Fitting an antibody Fv to an Lrp family regulator

The binder covers a patch of helix ends, loops and a short stretch of strand on a DNA-binding Lrp family transcriptional regulator from Phyllobacterium. This surface mixes hydrophobic side chains, charged groups and exposed backbone. All structures and binding changes here are computed, not measured in a laboratory.

Target sequence: MKPVFLQLQCAPGKTYEVAKTLFEREIVSELYSTSGEFDLLAKIYIPEDQDIGKFININVLDIAGIARSLTTLTFTAF

Starting Fv: VH: QVQLVQSGAEVAKPGTSVKLSCKASGYAFYVLIIQWVKQRPGQGLEWIGTIYPYNGKTGYAQKFQGKATLTADKSSKTVYMHLSSLASEDSAVYYCARNNLVQPHARGYWGQGTSVTVSS VL: DIVMTQSHLSMSTSLGDPVSITCKASQDISDKVAWYQQKPGQSPRRLIYSNKPSPIGVPDRFTGSGAGTDFTFTISSVQAEDLAVYYCQQFLNNRWTFGGGTKLEIK

In silico complex, binder last:
């Protein structure tokens, strides 16, 4: 499995609810609140035989309170 | 909430086989590691084997090589254990348990156990 | 496979007293040890994972320590609800081996 980083912009006042729901799904290895344009940064391991966009749509983006998302693929860990 | 639900009790004759199921709930199935454990009445816990449902990879304790076979069905989020050539020593409670590959410290859930009774 | 040995099949203690249960691995397993509690008729509960409490509200009186081959599970002040069998378990490389269990009895 390779890590994918997901940044989430949450509706006003919804960041902790979104974070709690996402953590309770047990699919994120790391989850942080962040400053700037996005509210959350998630590290997600996705099986290599899965479509990344479909996986995120099914397992993350159905959470109430998410306004925007940005997915960053990774290649090499140092 | 219930995270692992195991199939019901089995009564079987010696020399036959049974197939036990363990159904997972939630979003994490593809990152789970499912373990199977045997416990005879009044006895300790014996690890049977491990399955990685995302790729079907298995590993077995040497004692259970050829006795137990683990499989997974991703679409139903269910793992199965097939026990062959049943004998009286196979009478036990069988548990499935989960670990999480990406959150290894997450709560470790155990199923409720399935009783298998082998009688003539 | 890695053998986990619990030297005591049972231990007796009084309410409020400390108790320690030991476990020895047949090879170096780093800190890859877990401790389970099983009450009669119930599934095992994992209390300690790599010497840290499980995220199920494990009371502070339960601790684990050790690395390499020698591991200790401690209850600092035994309560009536702690009457159970306790198992150590190694999980190196996601292959499990359980100790034989130690039954805790209250005098």
């Amino acid at each position: 499995m390779k890590p994918v980083f997901l940044q989430l912009q949450c509706a006003p006042g919804k960041t902790y609810e979104v974070a709690k729901t996402l953590f309770e799904r047990e699919i994120v290895s790391e989850l942080y609140s962040t400053s700037g344009e996005f509210d959350l940064l998630a590290k997600i391991y996705i099986p290599e035989d899965q479509d990344i966009g479909k996986f995120i749509n099914i397992n993350v983006l159905d959470i109430a309170g998410i306004a925007r998302s940005l997915t960053t693929l990774t290649f090499t860990a140092f | 909430q219930v995270q692992l639900v195991q199939s019901g009790a089995e009564v079987a004759k010696p020399g036959t086989s049974v197939k036990l199921s363990c159904k997972a709930s939630g979003y994490a199935f593809y990152v789970l590691i499912i373990q199977w454990v045997k416990q005879r009445p009044g006895q300790g816990l014996e690890w049977i084997g491990t399955i990685y449902p995302y790729n079907g990879k298995t590993g077995y304790a040497q004692k259970f090589q050829g006795k137990a076979t683990l499989t997974a069905d991703k679409s139903s989020k269910t793992v199965y254990m097939h026990l062959s050539s049943l004998a009286s020593e196979d009478s036990a409670v069988y548990y499935c348990a989960r670990n999480n590959l990406v959150q290894p410290h997450a709560r470790g859930y155990w199923g409720q156990g399935t009783s298998v009774t082998v009688s003539s | 496979d890695i053998v986990m040995t619990q030297s005591h099949l049972s231990m007796s203690t009084s309410l409020g007293d400390p108790v320690s249960i030991t476990c020895k691995a047949s090879q170096d397993i780093s800190d890859k040890v877990a401790w389970y509690q099983q009450k009669p008729g119930q599934s095992p509960r994992r209390l300690i994972y790599s010497n840290k409490p499980s995220p199920i509200g494990v009371p502070d009186r339960f601790t684990g320590s050790g690395a390499g081959t020698d591991f200790t599970f401690t209850i600092s002040s035994v309560q009536a609800e702690d009457l159970a069998v306790y198992y150590c378990q190694q999980f190196l490389n996601n292959r499990w081996t359980f100790g034989g269990g130690t039954k805790l009895e209250i005098k």

Numbering runs sequentially along each chain, not by an antibody scheme. The binder has heavy and light chains, and its starting contacts come from the heavy chain. Each step mutates the running best, initially the starting Fv.

Step 1 changes heavy tyrosine 27 to histidine, alanine 106 to serine and glycine 108 to glutamate. Tyr27, in CDR-H1, lies against target Arg25 and Asn59. In CDR-H3, Ala106 grazes target Glu26 and Gly108 has no lasting contact. True or false: these mutations are predicted to favor binding?

Prediction: True, and they are carried forward. Heavy His27 keeps the packing and adds a hydrogen bond to target Asn59, while heavy Tyr54 reaches target Met1. The new bond may help, but no mutation can be credited alone.

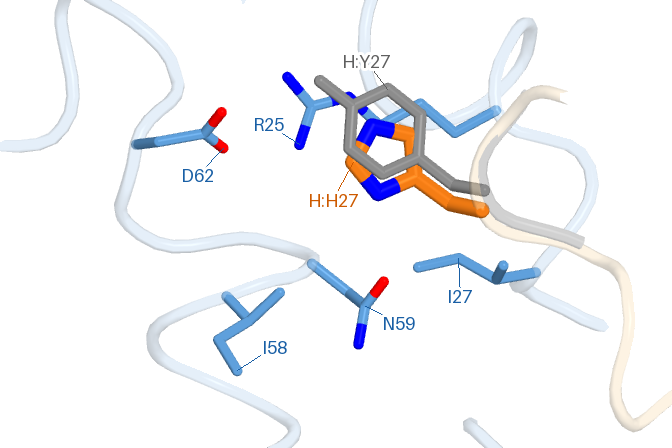
Heavy tyrosine 27 to histidine, with the old side chain gray, the new one orange and target residues, including Arg25 and Asn59, blue. In every panel, a dashed line is a polar contact in that particular model; some don't hold up in repeat predictions, and the text doesn't count them.

Step 2 changes heavy valine 31 to alanine and arginine 98 to lysine. Val31, in CDR-H1, rests on target Met1, and Arg98, in CDR-H3, forms a salt bridge with target Glu26. Would you expect this to loosen the binder's hold?

Prediction: No, it tightens, and both mutations stay. Heavy Lys98 preserves the bridge, Ala31 only brushes target Met1, and heavy Val102 and Gln103 gain contacts with target Ile27 and Phe23, respectively. Smaller side chains may let CDR-H3 settle closer.

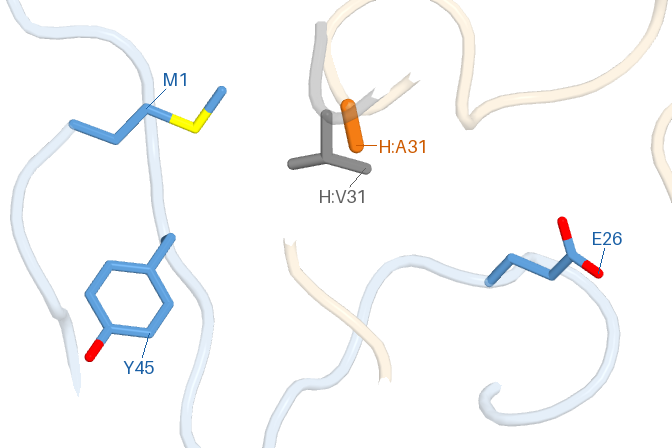
Heavy valine 31 to alanine, near target Met1, Glu26 and Tyr45.

Step 3 changes heavy proline 53 to threonine, at a CDR-H2 position with no stable target contact. How does this look for binding?

Prediction: Promising; binding improves, giving a new running best. Thr53 makes no stable contact either. The heavy Val2 backbone gains a hydrogen bond to target Glu26, while heavy Tyr30 loses its bond to target Tyr45 and heavy Val102 leaves target Ile27. These shifts do not clearly explain the gain.

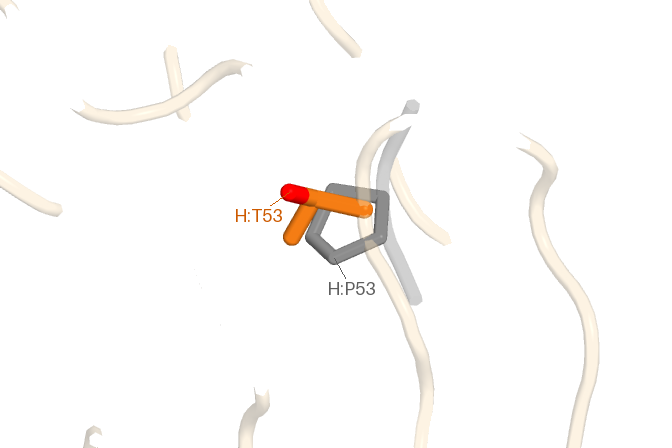
Heavy proline 53 to threonine, with no target residue close enough to draw.

Step 4 changes heavy histidine 27 to tyrosine, glutamine 103 to arginine and serine 106 to alanine. His27 meets target Arg25 and Asn59, and Ser106 meets target Glu26. Gln103, in CDR-H3, hydrogen-bonds to the target backbone at Phe23, Ile27 and Val28. True or false: these mutations are predicted to favor binding?

Prediction: False; they strongly disfavor it and are dropped. Heavy Arg103 keeps only the bond to target Phe23. Arginine cannot copy an amide's pairing of donor and acceptor, a plausible cause that this combination does not isolate.

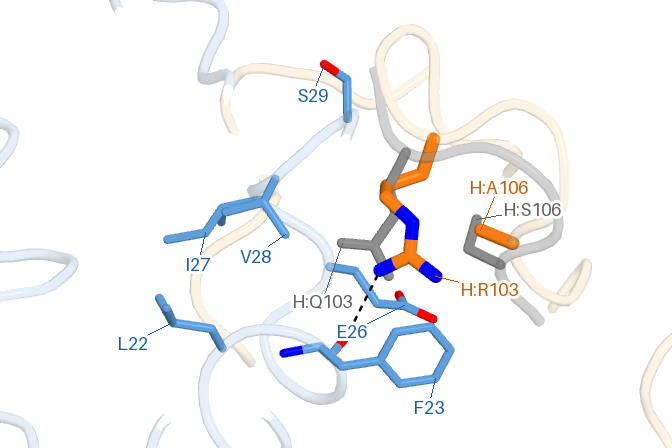
Heavy glutamine 103 to arginine and serine 106 to alanine, near target Phe23, Glu26 and Val28.

Step 5 changes heavy tyrosine 30 to phenylalanine and lysine 98 to glutamine. Tyr30, in CDR-H1, nestles among target Met1, Ile27, Pro47 and Phe55, while Lys98 pairs with target Glu26. Would you expect the hold to loosen?

Prediction: Yes, it loosens, so the running best stands. Heavy Phe30 retains the packing, but Gln98 loses the salt bridge, and heavy Val2 and Ser106 also release target Glu26. The missing charge is the likelier cause.

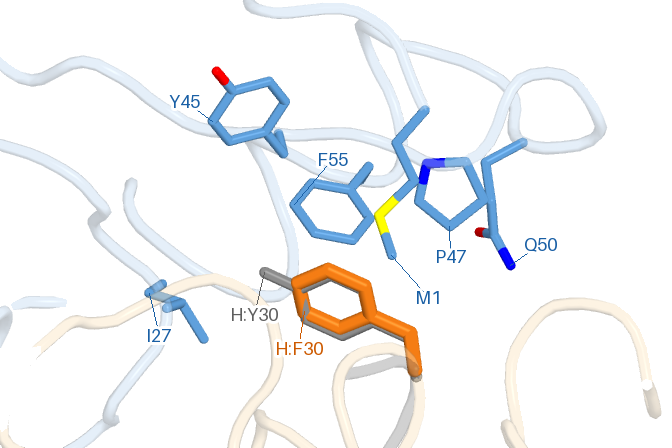
Heavy tyrosine 30 to phenylalanine, near target Met1, Ile27, Pro47 and Phe55.

Step 6 changes heavy tyrosine 30 to histidine, within that same hydrophobic cluster. How does this look for binding?

Prediction: Poor; binding deteriorates, and tyrosine stays. Heavy His30 reaches target Pro47 and Phe55 but loses Met1 and Ile27. A smaller, more polar ring probably fills the site less well.

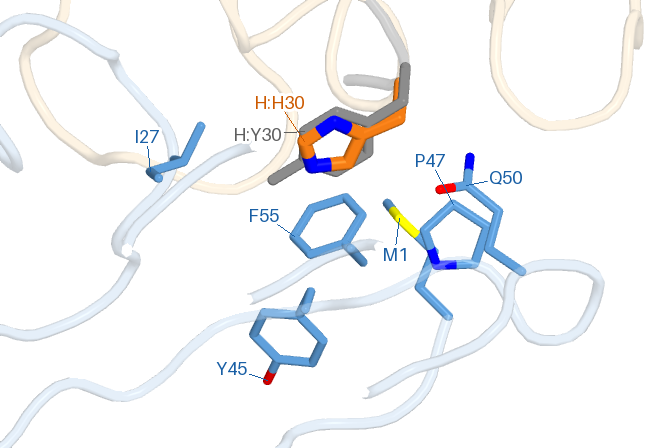
Heavy tyrosine 30 to histidine, near target Met1, Ile27, Pro47 and Phe55.

Step 7 changes heavy alanine 28 to tyrosine. This CDR-H1 alanine sits against target Glu26. True or false: the mutation is predicted to favor binding?

Prediction: False; it greatly disfavors binding, and alanine stays. The ring lies on target Ile27 and Phe55 instead, and heavy Gln1 and Val2 lose their hydrogen bonds to target Glu24 and Glu26. Its bulk may push the binder out of position.

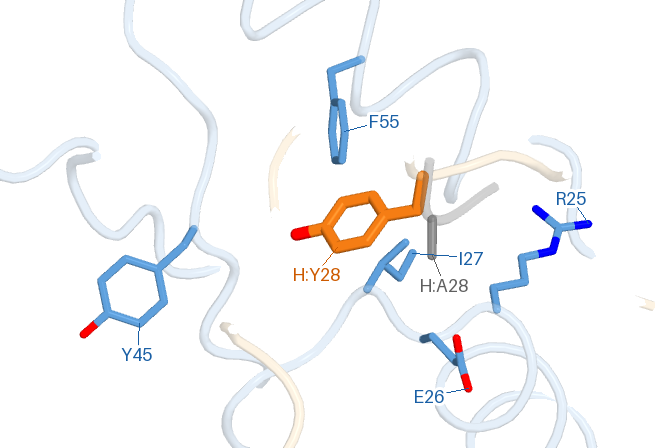
Heavy alanine 28 to tyrosine, near target Glu26, Ile27 and Phe55.

Step 8 changes heavy alanine 31 to leucine and valine 102 to threonine. Ala31 skims target Met1, and Val102, in CDR-H3, presses against target Met1 and Tyr45. Would you expect a looser hold?

Prediction: Yes, much looser, and neither is kept. Heavy Leu31 now leans on target Met1, while heavy Thr102 retains only target Tyr45. Crowding by leucine, or a hydroxyl in a hydrophobic contact, could be responsible.

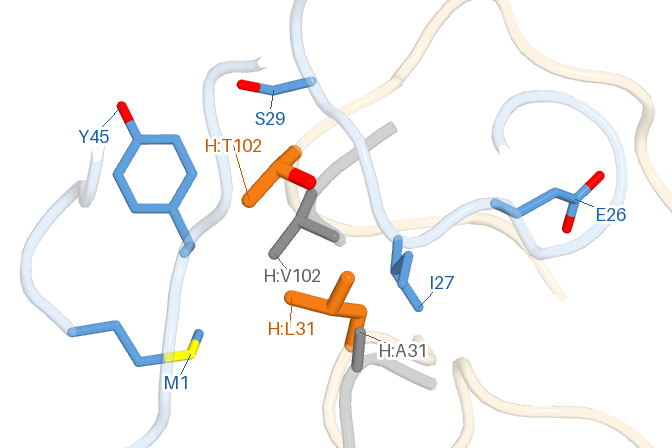
Heavy valine 102 to threonine and alanine 31 to leucine, near target Met1 and Tyr45.

Step 9 changes heavy leucine 101 to methionine, proline 104 to threonine and histidine 105 to asparagine, all in CDR-H3. Leu101 grazes target Met1, Pro104 rests on target Ser29, and His105 has no lasting contact. How does this look for binding?

Prediction: Promising; binding improves, and all are carried forward. Heavy Met101 settles against target Met1 and heavy Asn105 against target Phe23. Heavy Val102 takes over target Ser29 from position 104, and heavy Ser106 hydrogen-bonds to target Glu26. The loop seems to fit better as a whole.

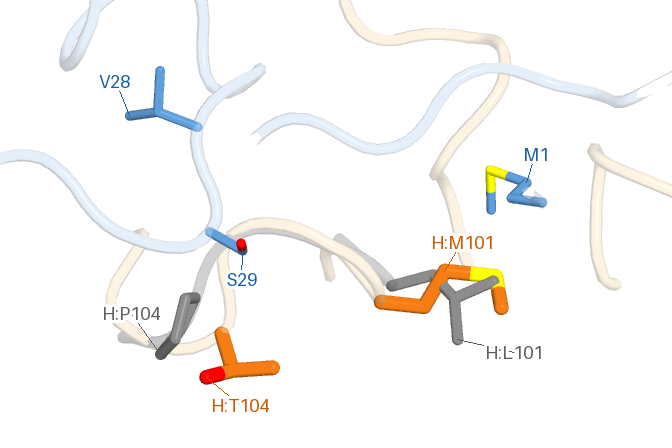
Heavy leucine 101 to methionine and proline 104 to threonine, near target Met1, Val28 and Ser29.

Step 10 changes heavy alanine 28 to phenylalanine, tyrosine 54 to arginine and glutamine 103 to glutamate. Ala28 touches target Glu26, Gln103 bonds to the target backbone, and Tyr54, in CDR-H2, engages target Met1, Pro47 and Glu48. True or false: this set is predicted to favor binding?

Prediction: False; it strongly disfavors binding and is discarded. No reliable bound arrangement emerges, so contacts cannot explain the loss. Bulk at heavy 28 and a negative charge near target Glu26 are possible causes.

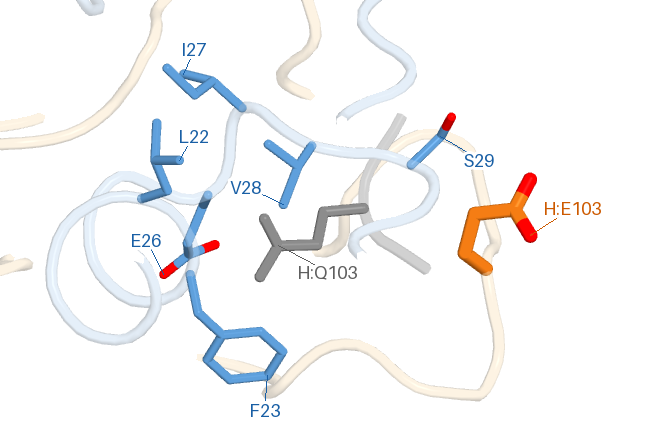
Heavy glutamine 103 to glutamate, laid onto the earlier pose near target Phe23, Glu26 and Val28.

Step 11 changes heavy histidine 27 to tyrosine, methionine 101 to glutamate and asparagine 105 to histidine. His27 touches target Arg25 and Asn59, Met101 touches target Met1, and Asn105 touches target Phe23. Would you expect the hold to loosen?

Prediction: Yes, it loosens, and the running best stands. Heavy His105 leaves target Phe23, and heavy Lys74, in the framework, loses its salt bridge to target Asp49. Heavy Glu101 still meets target Met1, but its charge may suit that partner poorly.

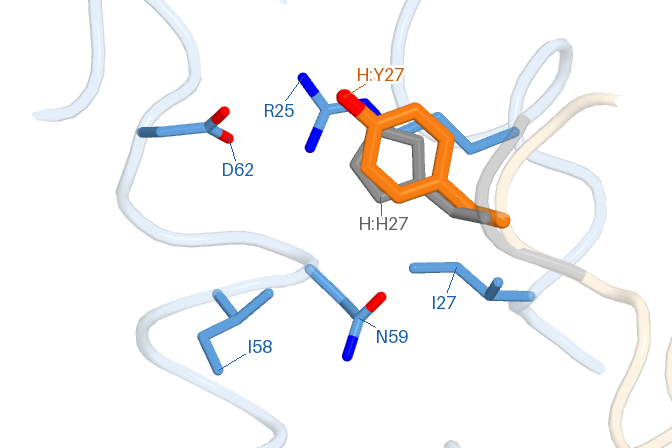
Heavy histidine 27 to tyrosine, near target Arg25 and Asn59.

Step 12 changes heavy tyrosine 30 to asparagine, tyrosine 54 to arginine and asparagine 100 to alanine. Both tyrosines cover target Met1 and Pro47, and Asn100, in CDR-H3, bonds to the backbone of target Glu26. How does this look for binding?

Prediction: Very poor; binding deteriorates sharply, and none is kept. The complex is too uncertain to read. Removing both rings plausibly costs much of the hydrophobic packing.

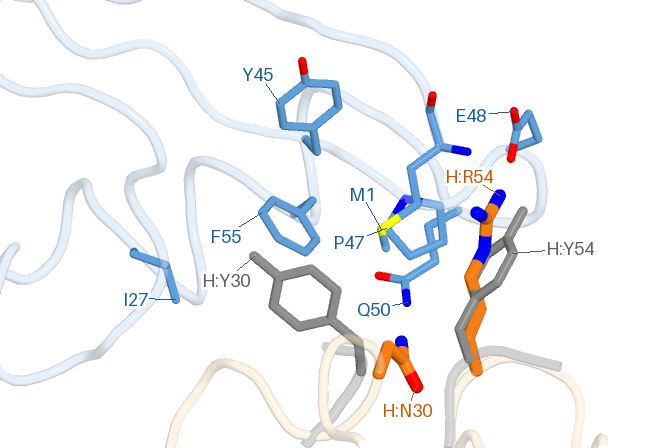
Heavy tyrosine 54 to arginine and tyrosine 30 to asparagine, laid onto the earlier pose near target Met1, Pro47 and Phe55.

Step 13 changes heavy histidine 27 to tyrosine, lysine 98 to arginine and methionine 101 to glutamate. His27 lies along target Arg25 and Asn59, Lys98 pairs with target Glu26, and Met101 covers target Met1. True or false: this set is predicted to favor binding?

Prediction: False; it disfavors binding and is dropped. The salt bridge survives and heavy Tyr27 bonds to target Arg25, but heavy Gln1 and Val2 lose their contacts. Heavy Tyr27 and Glu101 also appear in step 11, suggesting that at least one is unfavorable.

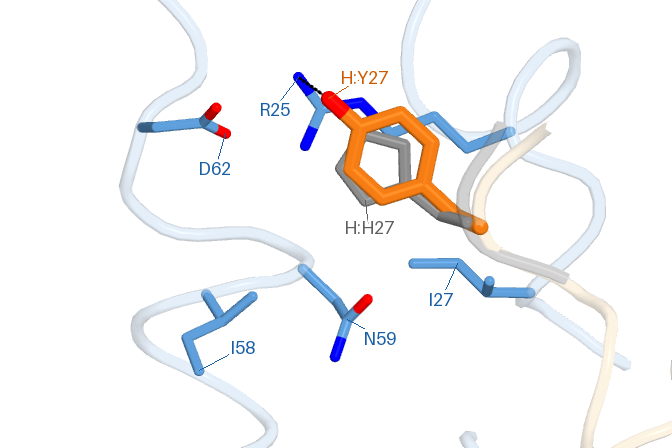
Heavy histidine 27 to tyrosine, near target Arg25, Asn59 and Asp62.

Step 14 changes heavy glutamine 103 to phenylalanine. The glutamine bonds to the target backbone and lies against target Phe23, Glu26 and Val28. Would you expect a looser hold?

Prediction: Yes, far looser, so glutamine stays. The ring still touches target Phe23 and Glu26 but makes none of the backbone bonds. Together with steps 4 and 10, this suggests that the site needs the amide.

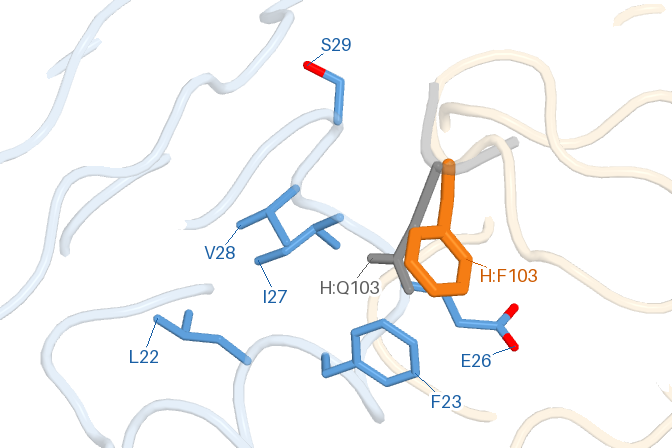
Heavy glutamine 103 to phenylalanine, near target Phe23, Ile27 and Val28.

Step 15 changes heavy serine 106 to alanine. The serine touches and hydrogen-bonds to target Glu26. How does this look for binding?

Prediction: Unremarkable, with binding about unchanged, and serine stays. Alanine keeps the packing without the bond, which therefore seems to add little, perhaps because water competes for it.

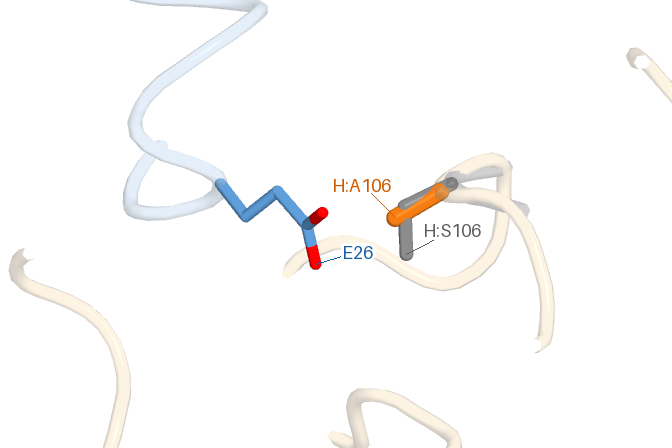
Heavy serine 106 to alanine, beside target Glu26.

Step 16 changes heavy tyrosine 30 to arginine, replacing the ring among target Met1, Ile27, Pro47 and Phe55. True or false: this is predicted to favor binding?

Prediction: False; it heavily disfavors binding and is discarded. The binder finds no dependable placement. Burying a charge among these hydrophobic residues is probably costly.

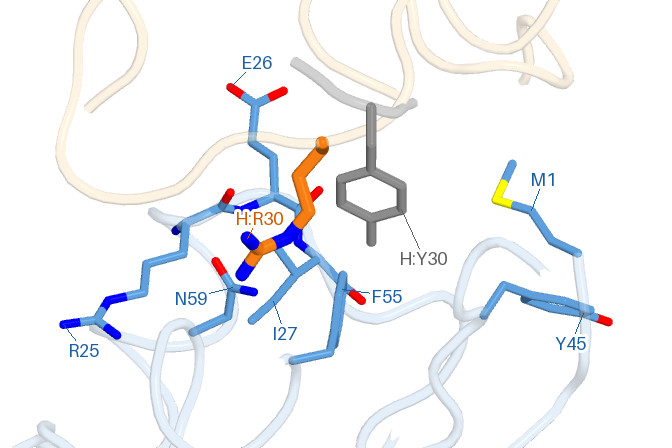
Heavy tyrosine 30 to arginine, laid onto the earlier pose near target Met1, Ile27 and Phe55.

Step 17 changes heavy tyrosine 30 to lysine and tyrosine 54 to phenylalanine. Tyr30 fills the hydrophobic cluster, and Tyr54 hydrogen-bonds to target Glu48 and the target Met1 backbone. Would you expect the hold to loosen?

Prediction: Yes, greatly, and both tyrosines stay. No trustworthy structure results. A charge at heavy 30 could suffice, as in step 16, so the value of the heavy Tyr54 hydroxyl remains unknown.

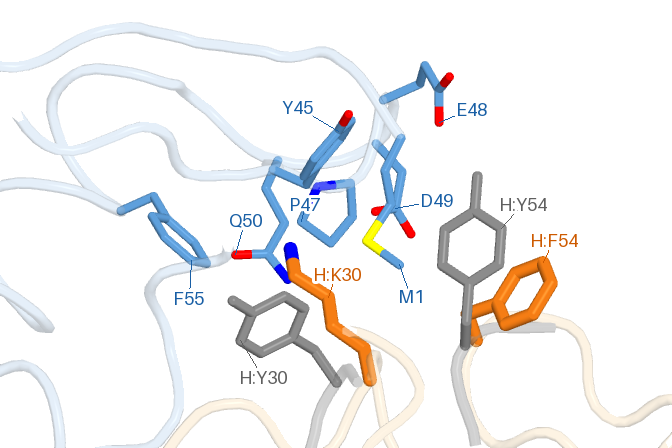
Heavy tyrosine 30 to lysine and tyrosine 54 to phenylalanine, laid onto the earlier pose near target Met1, Pro47 and Glu48.

Step 18 changes heavy asparagine 105 to threonine. The asparagine rests against target Phe23. How does this look for binding?

Prediction: Unremarkable; binding is about the same, and asparagine stays. Threonine only brushes target Phe23, so close packing here appears dispensable.

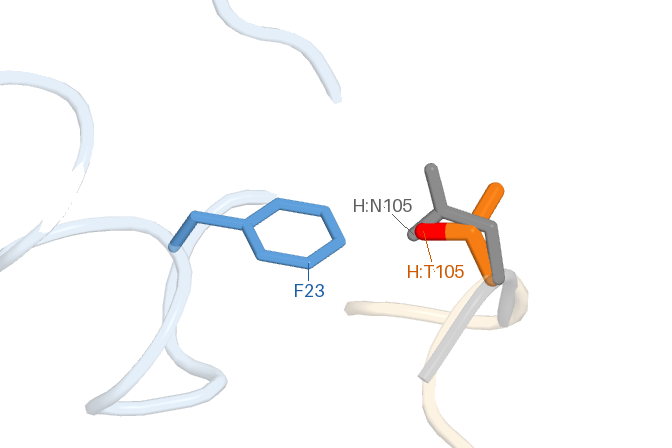
Heavy asparagine 105 to threonine, beside target Phe23.

The overall best is the design from step 9, which also carries the mutations of steps 1, 2 and 3. It is predicted to bind far better than the start, through a confidently modelled interface made by the heavy chain.

Final Fv: VH: QVQLVQSGAEVAKPGTSVKLSCKASGHAFYALIIQWVKQRPGQGLEWIGTIYTYNGKTGYAQKFQGKATLTADKSSKTVYMHLSSLASEDSAVYYCAKNNMVQTNSREYWGQGTSVTVSS VL: DIVMTQSHLSMSTSLGDPVSITCKASQDISDKVAWYQQKPGQSPRRLIYSNKPSPIGVPDRFTGSGAGTDFTFTISSVQAEDLAVYYCQQFLNNRWTFGGGTKLEIK

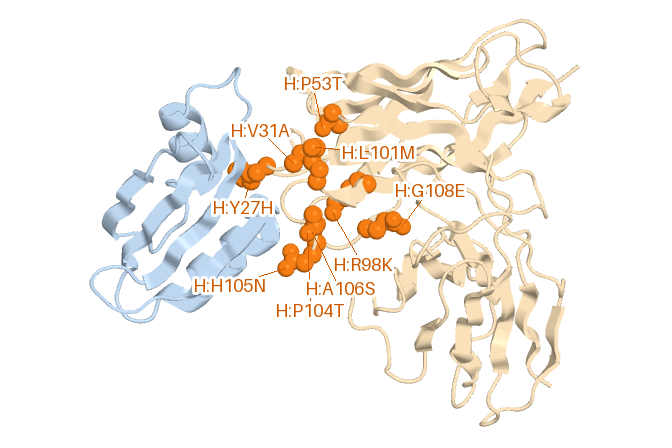
The final complex, with the target pale blue, the binder pale orange and side chains that differ from the start as orange spheres.

The predictions most clearly favor a large aromatic ring at heavy 30, among target Met1, Ile27, Pro47 and Phe55, and glutamine at heavy 103, bonding to the backbone of target Phe23, Ile27 and Val28. Beside target Glu26, they favor a small residue at heavy 28 and, probably, a positive charge at heavy 98. Threonine is preferred to proline at heavy 53, for reasons the contacts leave open.

Support for heavy His27, Ala31, Tyr54, Met101 and Val102 comes only from combined mutations, but it points toward uncharged packing around target Met1 and Tyr45. Heavy 105 and 106 tolerate the modest substitutions tried. The predictions argue against polar or charged replacements for the ring at heavy 30, bulk at 28, loss of the amide at 103 and, more tentatively, an acid at 101.